# An antibody Fv against a rotifer kinesin light chain

A helical glutamate, met in the starting model by charged side chains from both antibody chains, marks this site on the kinesin light chain of Bdelloidea. Nothing here has been assayed: structures and binding effects alike come from computation.

Target: MGDDSKALEFYQKALKIDEISQPSTHPDLATSYNNIGDVYNSMGDYSKALEFHQKALKIRENALPPNHHDFAQSYNNIGMVYSGKGDYSKALSFLEKALVIFQKSLAPNHLHIKMVTNSIDDVKKKM

Starting Fv: VH: QVQLQESGPELVKPGASVKISCKASGYDITESDISWVKQSNGKSLEWIGIIDIDTGKTNYNQKFKGKATLTVDQASSTAYMQLNSLTSEDSAVYYCVRKDILDGFKLYWGQGTTLTVSS VL: DIVLTQSPSSIYASLGERVTLTCKASQDINYRLNWFQQKPGKSPKTLIYRAESLADGVPSRFSGGGSGQDYSLTISSLEFEDIGIYYCLQDYNDQWTFGGGTRLEIK

Folding the sequences together gives this model.
């Protein structure tokens, strides 16, 4: 609880600096929004978590091709938000989207493919 | 599953205003942007504008600045487009289009609202 | 404004034929190209989003492709229900523009 609040304060300060010093389409802004979304998810504020993941996705949409691994990162994190909400059907849908993108962009034994596959298995057990 | 329901057809006099609604069901309207499109004579398609639900920021086609005003009511999950100073050239079918930000920016079309401007 | 040039304007093809439509953008739109179908008197139906992704409920005979400025829609084997008008739509930077449409008819 206190660690989440300190993490959120830290990322919000970093975000303000990035917003002043970076163009609105800069990849660092997408990373900052994604990190803030992850903190809101760990705090159980799923509405805020999804809001910030939307902000990250809008930056990535215009800057990156559709099979870029940063989209897989976004979908993985959105899937984890839905898992936190108990919406395991949506969680599975997003985690599988992430897996497809990682499989197109990474070697088959890559750590990210293994991690997403484990998350998919965990969600399936909860279903 | 996800539905966009636009308000019904409108018959109005020149010089009047109309407010067309687009009600979302099956999703939180804040997960999407709402765009509006005019189709004249069943062929000619024109983008009117888009509203970012999270920030309230609007972006209009310059041709429609002053003609159209886009708003949203989050409490009722309804987006609105107001058209002012109507003329016969405004007679068209108007679509709301949901852009699903979280799911690949997929576009979902409303059923359309027919507007007829005549004396 | 980003201009979309859609070709051909009309296609007359036989059942079972492979059909390809093209959409050329006046600048790089980074895969922000959508295809939709409109049948007479009906609302548009999205077929393809983000250049190549198939929308829900769309038959697998439809596919999209391309990058940069050059995009295409392919129907691998034409069926009678595919008659209608096909449009491309770009939504890059939330400044939407449309192609002129391609009318598809059966011989």
């Amino acid at each position: 609880m206190g660690d989440d609040s300190k993490a959120l304060e830290f990322y919000q300060k970093a975000l303000k600096i990035d917003e002043i010093s970076q163009p609105s389409t800069h990849p660092d802004l997408a990373t900052s929004y994604n990190n803030i979304g992850d903190v809101y998810n760990s705090m159980g504020d799923y509405s805020k978590a999804l809001e910030f993941h939307q902000k990250a996705l809008k930056i990535r949409e215009n800057a990156l091709p559709p099979n870029h691994h940063d989209f897989a990162q976004s979908y993985n994190n959105i899937g984890m938000v839905y898992s936190g909400k108990g919406d395991y059907s949506k969680a599975l849908s997003f985690l599988e989207k992430a897996l497809v993108i990682f499989q197109k962009s990474l070697a088959p034994n890559h750590l990210h493919i293994k991690m997403v596959t484990n998350s998919i298995d965990d969600v399936k057990k909860k279903m | 599953q996800v539905q966009l329901q636009e308000s019904g057809p409108e018959l109005v006099k020149p010089g009047a205003s109309v407010k067309i609604s687009c009600k979302a069901s099956g999703y939180d309207i804040t997960e999407s942007d709402i765009s509006w499109v005019k189709q004249s004579n069943g062929k000619s398609l024109e983008w009117i504008g888009i509203i970012d639900i999270d920030t309230g920021k609007t972006n209009y086609n310059q041709k429609f600045k002053g003609k159209a005003t886009l708003t949203v009511d989050q409490a009722s999950s309804t987006a609105y487009m107001q058209l002012n100073s109507l003329t016969s050239e405004d007679s068209a079918v108007y679509y709301c289009v949901r852009k699903d930000i979280l799911d690949g920016f997929k576009l979902y079309w409303g059923q359309g609202t027919t507007l007829t401007v005549s004396s | 404004d980003i201009v979309l040039t859609q070709s051909p304007s009309s296609i007359y093809a036989s059942l079972g034929e492979r059909v390809t439509l093209t959409c050329k953008a006046s600048q790089d739109i980074n895969y922000r190209l959508n295809w939709f179908q409109q049948k007479p008197g009906k609302s548009p139906k999205t077929l393809i989003y983000r250049a190549e992704s198939l929308a829900d409920g769309v038959p697998s005979r439809f596919s999209g492709g391309g990058s940069g400025q050059d995009y295409s829609l392919t129907i691998s084997s034409l069926e009678f229900e595919d008659i209608g008008i096909y449009y491309c739509l770009q939504d890059y930077n939330d400044q939407w523009t449309f192609g002129g449409g391609t009318r598809l008819e059966i011989k």

Antibody residues are labelled heavy or light and numbered sequentially along each chain, not by an antibody scheme. Unlabelled residues, such as that glutamate, E61, belong to the target. Each step makes one substitution in the running best, initially the starting Fv, and is judged against it.

## CDR-H2 and the light-chain loops

Q: Would heavy D54→Q be considered an affinity-maturing change?

A: Yes, it is predicted to mature affinity, and it joins the running best. In CDR-H2, the aspartate grazes E51, whereas glutamine lightly reaches S47, E51 and Q54. Removing a negative charge beside a glutamate plausibly helps. Elsewhere, light R50 replaces heavy K99 in a salt bridge with E61, and light D91 no longer sits close to that like charge.

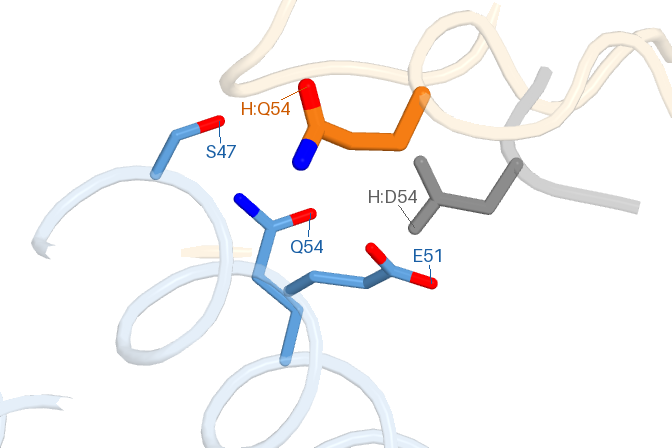
Heavy D54→Q near target S47, E51 and Q54, with the old side chain gray, the new one orange and target residues blue. Only one of the repeated predictions is pictured each time, with dashes for its possible hydrogen bonds; a bond that most other predictions lack is treated as absent in the text.

Q: Assume light Y31→L were introduced. Is binding predicted to drop?

A: Yes, it is predicted to drop, so tyrosine stays. The CDR-L1 ring rests against loop prolines P65 and P66, while leucine reaches only P66. Light N30 also loses hydrogen bonds to the target backbone as light R32 gains some. The contacts leave the cause unsettled.

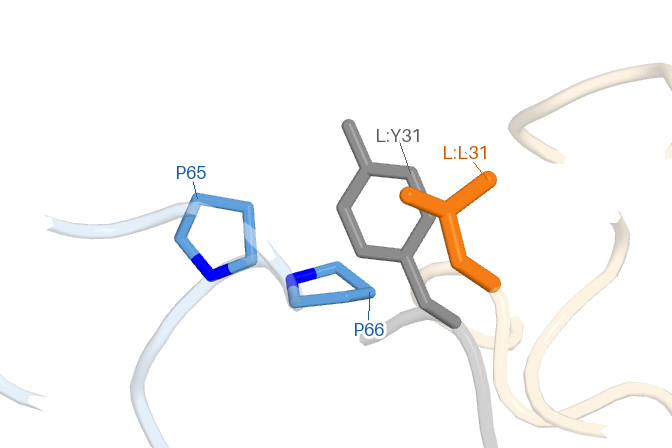
Light Y31→L beside target P65 and P66.

Q: Is light N93→L favourable or unfavourable for binding?

A: Favourable in the model, and it is carried forward. This CDR-L3 position hydrogen-bonds to N62 through its backbone, so the bond survives the swap. Leucine adds side-chain packing against N62, the likely source of the gain.

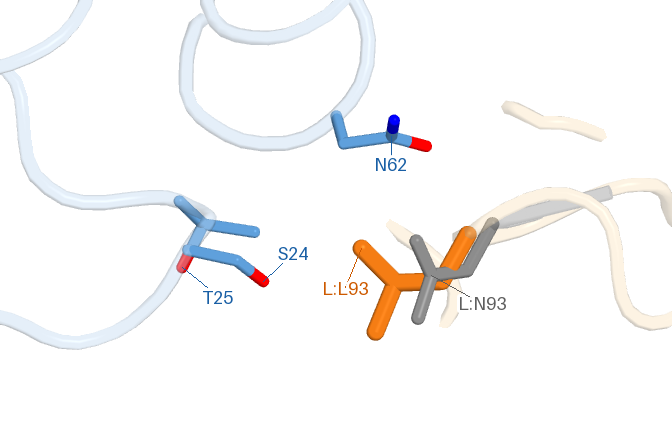
Light N93→L with target S24, T25 and N62.

Q: Would light Y92→D count as affinity maturation?

A: No, predicted affinity erodes sharply, and it is dropped. The CDR-L3 tyrosine lies against N62, which aspartate only brushes. Light R32 and light R50 both lose their salt bridges to E61, though heavy K99 gains one. Lost packing and extra negative charge near E61 may both contribute.

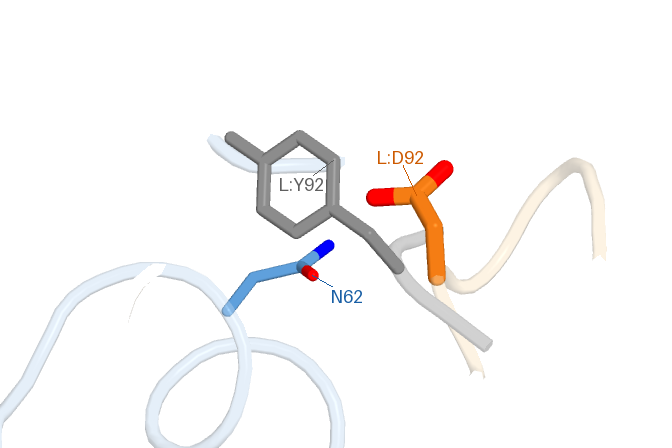
Light Y92→D beside target N62.

## CDR-H3 and CDR-L1

Q: Suppose heavy L102→Y is made. Is binding predicted to drop?

A: No, it is predicted to rise, and tyrosine enters the running best. Leucine at this CDR-H3 position contacts Q54 and F94. Tyrosine keeps both, reaches L57 and I78, and hydrogen-bonds to Q54, while its backbone bonds to Y75 and K97. A large ring with a polar tip seems suited to this mostly hydrophobic patch between helices.

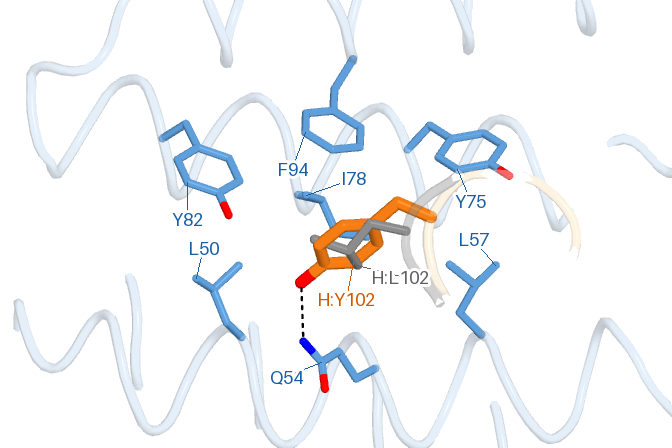
Heavy L102→Y among target L50, Q54, L57, Y75, I78, Y82 and F94.

Q: Is light Y31→A favourable or unfavourable?

A: Neither; it looks neutral in the prediction, so tyrosine is retained. Alanine gives up P65 and P66 and makes no stable contact, and light N30 loses some of its own. The proline packing therefore seems dispensable. Why leucine fared worse, in an earlier background, remains unexplained.

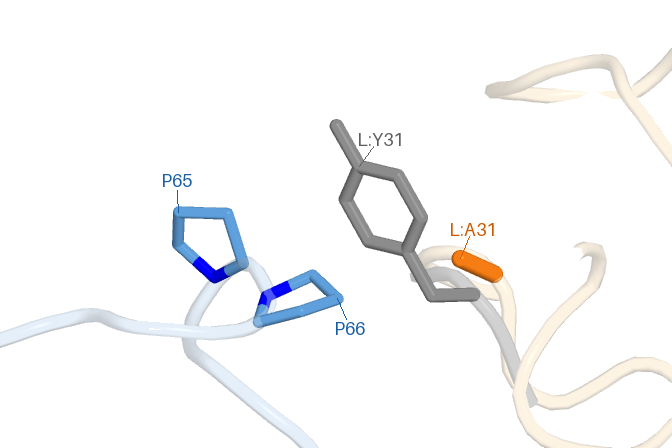
Light Y31→A beside target P65 and P66.

Q: Would heavy Y102→D mature affinity?

A: No, computed affinity falls steeply, and tyrosine stays. Aspartate still hydrogen-bonds to Q54 and touches F94, but loses L57, I78 and the backbone bond to Y75. The Q54 bond apparently cannot make up for putting a small, charged group in a hydrophobic patch.

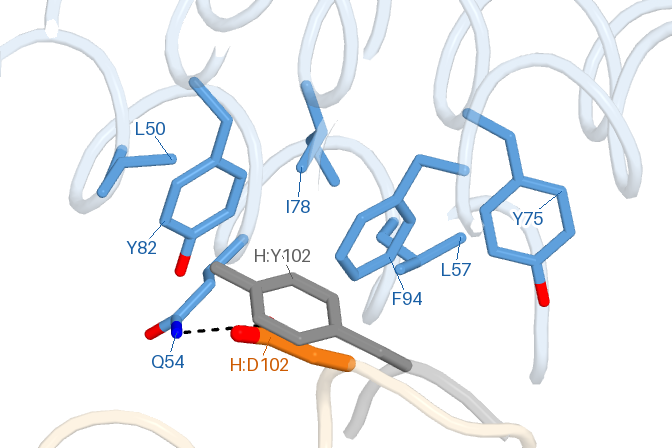
Heavy Y102→D in the patch around target Q54, L57, I78 and F94.

Q: Assume light R32→L were introduced. Is binding expected to drop?

A: Yes, a large drop is predicted, so arginine remains. In CDR-L1 it forms a salt bridge with E61. Leucine instead leans on N62, and the bridge from light R50 to E61 disappears too. Nonpolar contact seems a poor exchange for pairing this glutamate's charge.

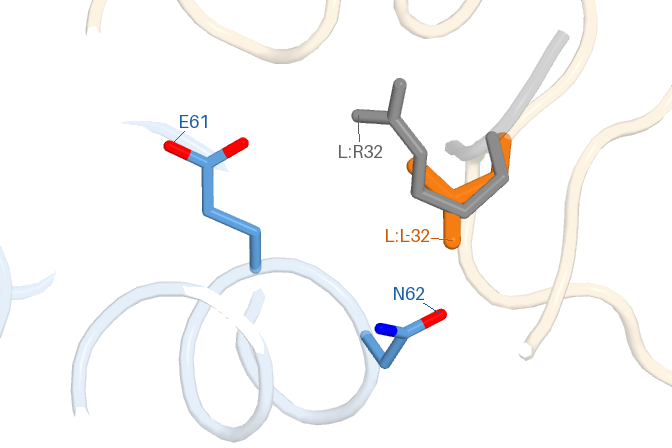
Light R32→L beside target E61 and N62.

## CDR-H1, CDR-H3 and CDR-L2

Q: Is heavy D33→S favourable or unfavourable?

A: Strongly unfavourable by prediction, and it is set aside. The CDR-H1 aspartate pairs with K58, while neutral serine holds no lasting contact. Heavy T30 also loses its backbone bond to Q54, and heavy E31 its bridge to K90. This suggests the K58 pairing helps seat the whole loop.

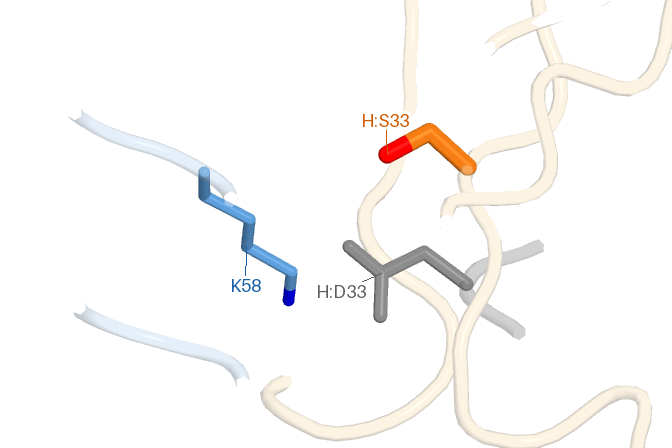
Heavy D33→S beside target K58.

Q: Would heavy Y102→A be an affinity-maturing change?

A: No, modelled affinity erodes greatly, and the running best stands. Of the tyrosine's partners, alanine keeps only F94. Heavy G104 picks up a backbone bond to Y75, but a methyl group presumably leaves too much of the patch uncovered, even without an added charge.

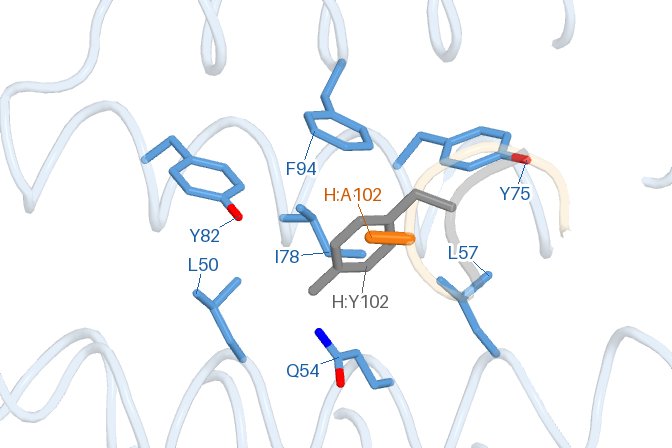
Heavy Y102→A in the patch around target Q54, L57, I78 and F94.

Q: If light R50→E is made, is binding predicted to drop?

A: Yes, it is predicted to drop, so arginine is kept. From CDR-L2 it bridges to E61 and rests against P66. Glutamate cannot form that bridge and only skims P66. Heavy K99 pairs with E61 instead, apparently without repaying the loss.

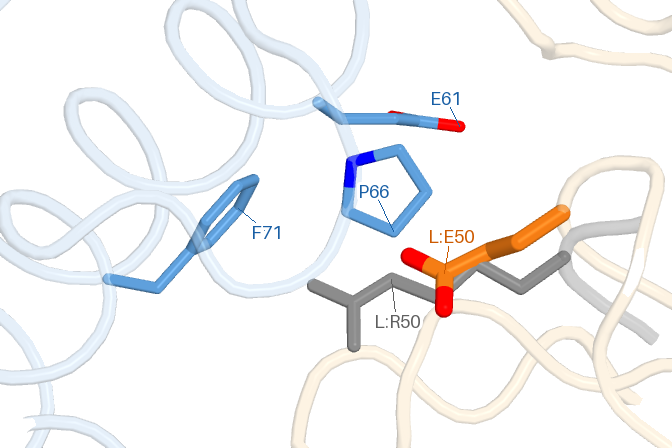
Light R50→E with target E61, P66 and F71.

Q: Is heavy D28→E favourable or unfavourable?

A: Neither; predicted binding stays about level, and aspartate is retained. Both acids at this CDR-H1 position only graze K90. The longer side chain creates no salt bridge, which fits a peripheral position.

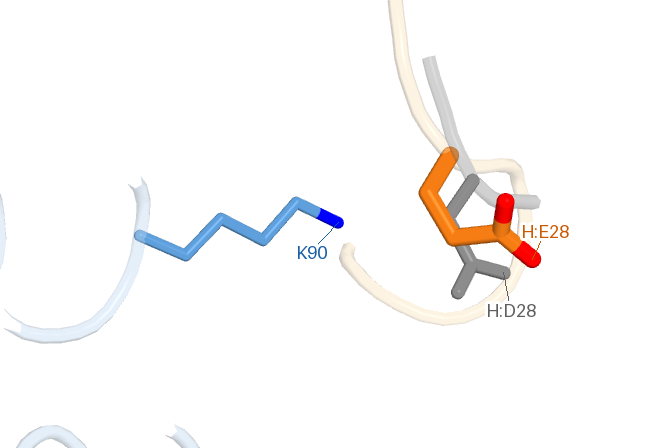
Heavy D28→E near target K90.

Q: Would heavy E31→Y mature affinity?

A: No, a large loss of affinity is predicted, so glutamate stays. It forms a salt bridge from CDR-H1 to K90, whereas tyrosine makes only glancing contact with Q54 and Y82. Hydrogen bonds from heavy T30 to Q54 and from heavy Q54 to S47 also vanish. The ring seems to sacrifice a charge pair without finding a snug place.

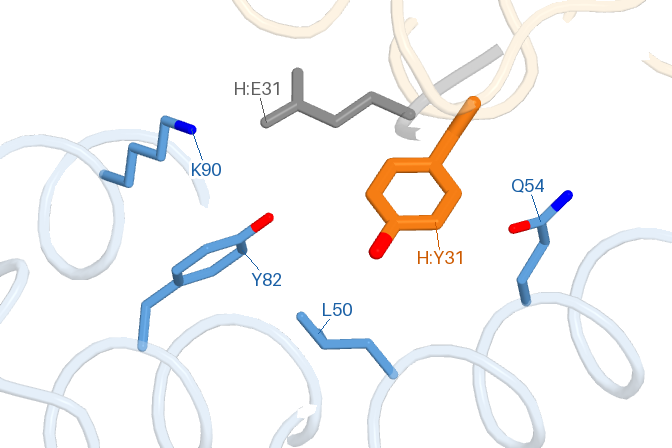
Heavy E31→Y with target L50, Q54, Y82 and K90.

Q: Assume heavy Y102→S were introduced. Is binding predicted to drop?

A: Yes, it is predicted to drop steeply, and tyrosine remains. Serine touches only F94, losing the packing and hydrogen bonds to the other partners. With aspartate and alanine faring similarly, the position appears to need bulk, which a hydroxyl alone cannot supply.

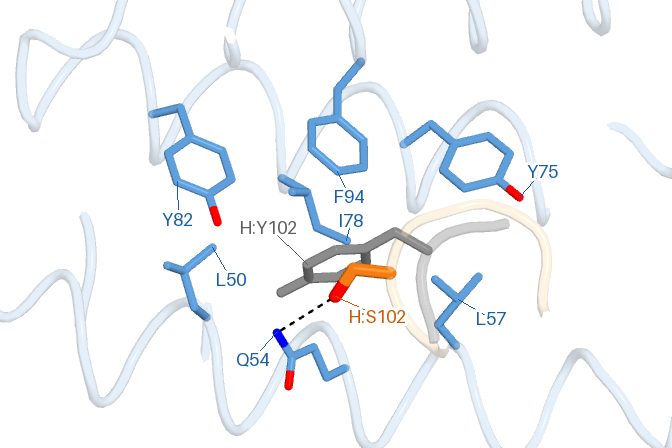
Heavy Y102→S in the patch around target Q54, L57, I78 and F94.

Q: Is light R50→L favourable or unfavourable?

A: Very unfavourable in the model, and it is not adopted. Leucine loses the E61 bridge and most contact with P66, while light D91 again lies near the like-charged E61. Both replacements point to the value of arginine's charge and reach, though the contacts do not clearly explain why leucine costs more than glutamate.

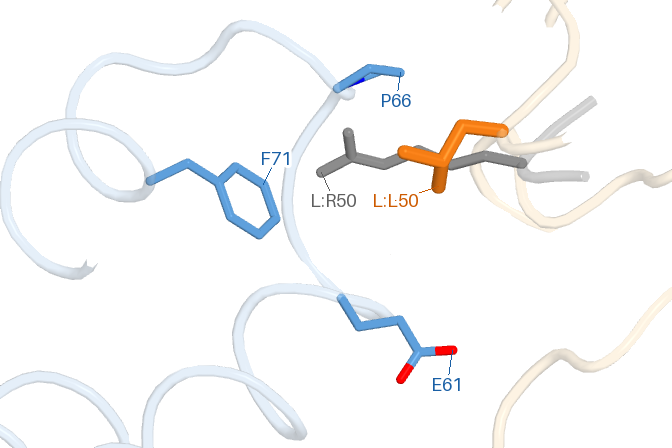
Light R50→L with target E61, P66 and F71.

## The whole interface

The best design carries heavy D54→Q, light N93→L and heavy L102→Y. It is predicted to bind far better than the start, with a confidently modelled interface.

Final Fv: VH: QVQLQESGPELVKPGASVKISCKASGYDITESDISWVKQSNGKSLEWIGIIDIQTGKTNYNQKFKGKATLTVDQASSTAYMQLNSLTSEDSAVYYCVRKDIYDGFKLYWGQGTTLTVSS VL: DIVLTQSPSSIYASLGERVTLTCKASQDINYRLNWFQQKPGKSPKTLIYRAESLADGVPSRFSGGGSGQDYSLTISSLEFEDIGIYYCLQDYLDQWTFGGGTRLEIK

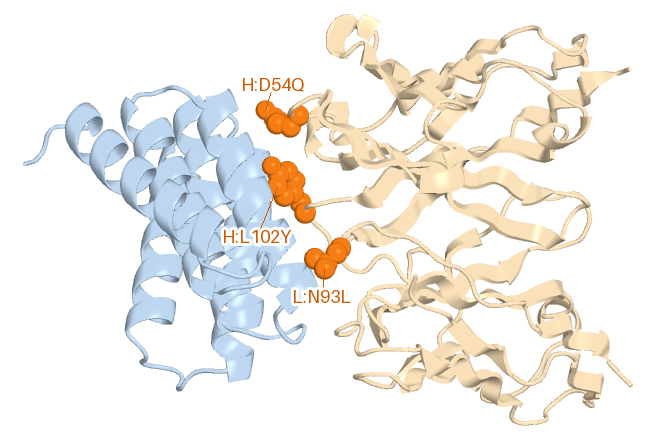
The final complex, with the target pale blue, the binder pale orange and side chains that differ from the start as orange spheres.

The predictions favour a large aromatic at heavy 102, covering L57, I78 and F94 and hydrogen-bonding to Q54. Around it they favour matched charges: arginines at light 32 and light 50 for E61, aspartate at heavy 33 for K58, and glutamate at heavy 31 for K90. Heavy D52 also pairs with K58 but is untested.

Against N62, they favour the packing of tyrosine at light 92 and leucine at light 93. Near E51, neutral glutamine at heavy 54 is preferred to aspartate. Light 31 tolerates alanine, though not leucine, and heavy 28 accepts either acid.

The changes to avoid, by these predictions, are small residues at heavy 102, acids at light 50 or light 92, and trading those tested salt bridges for uncharged side chains.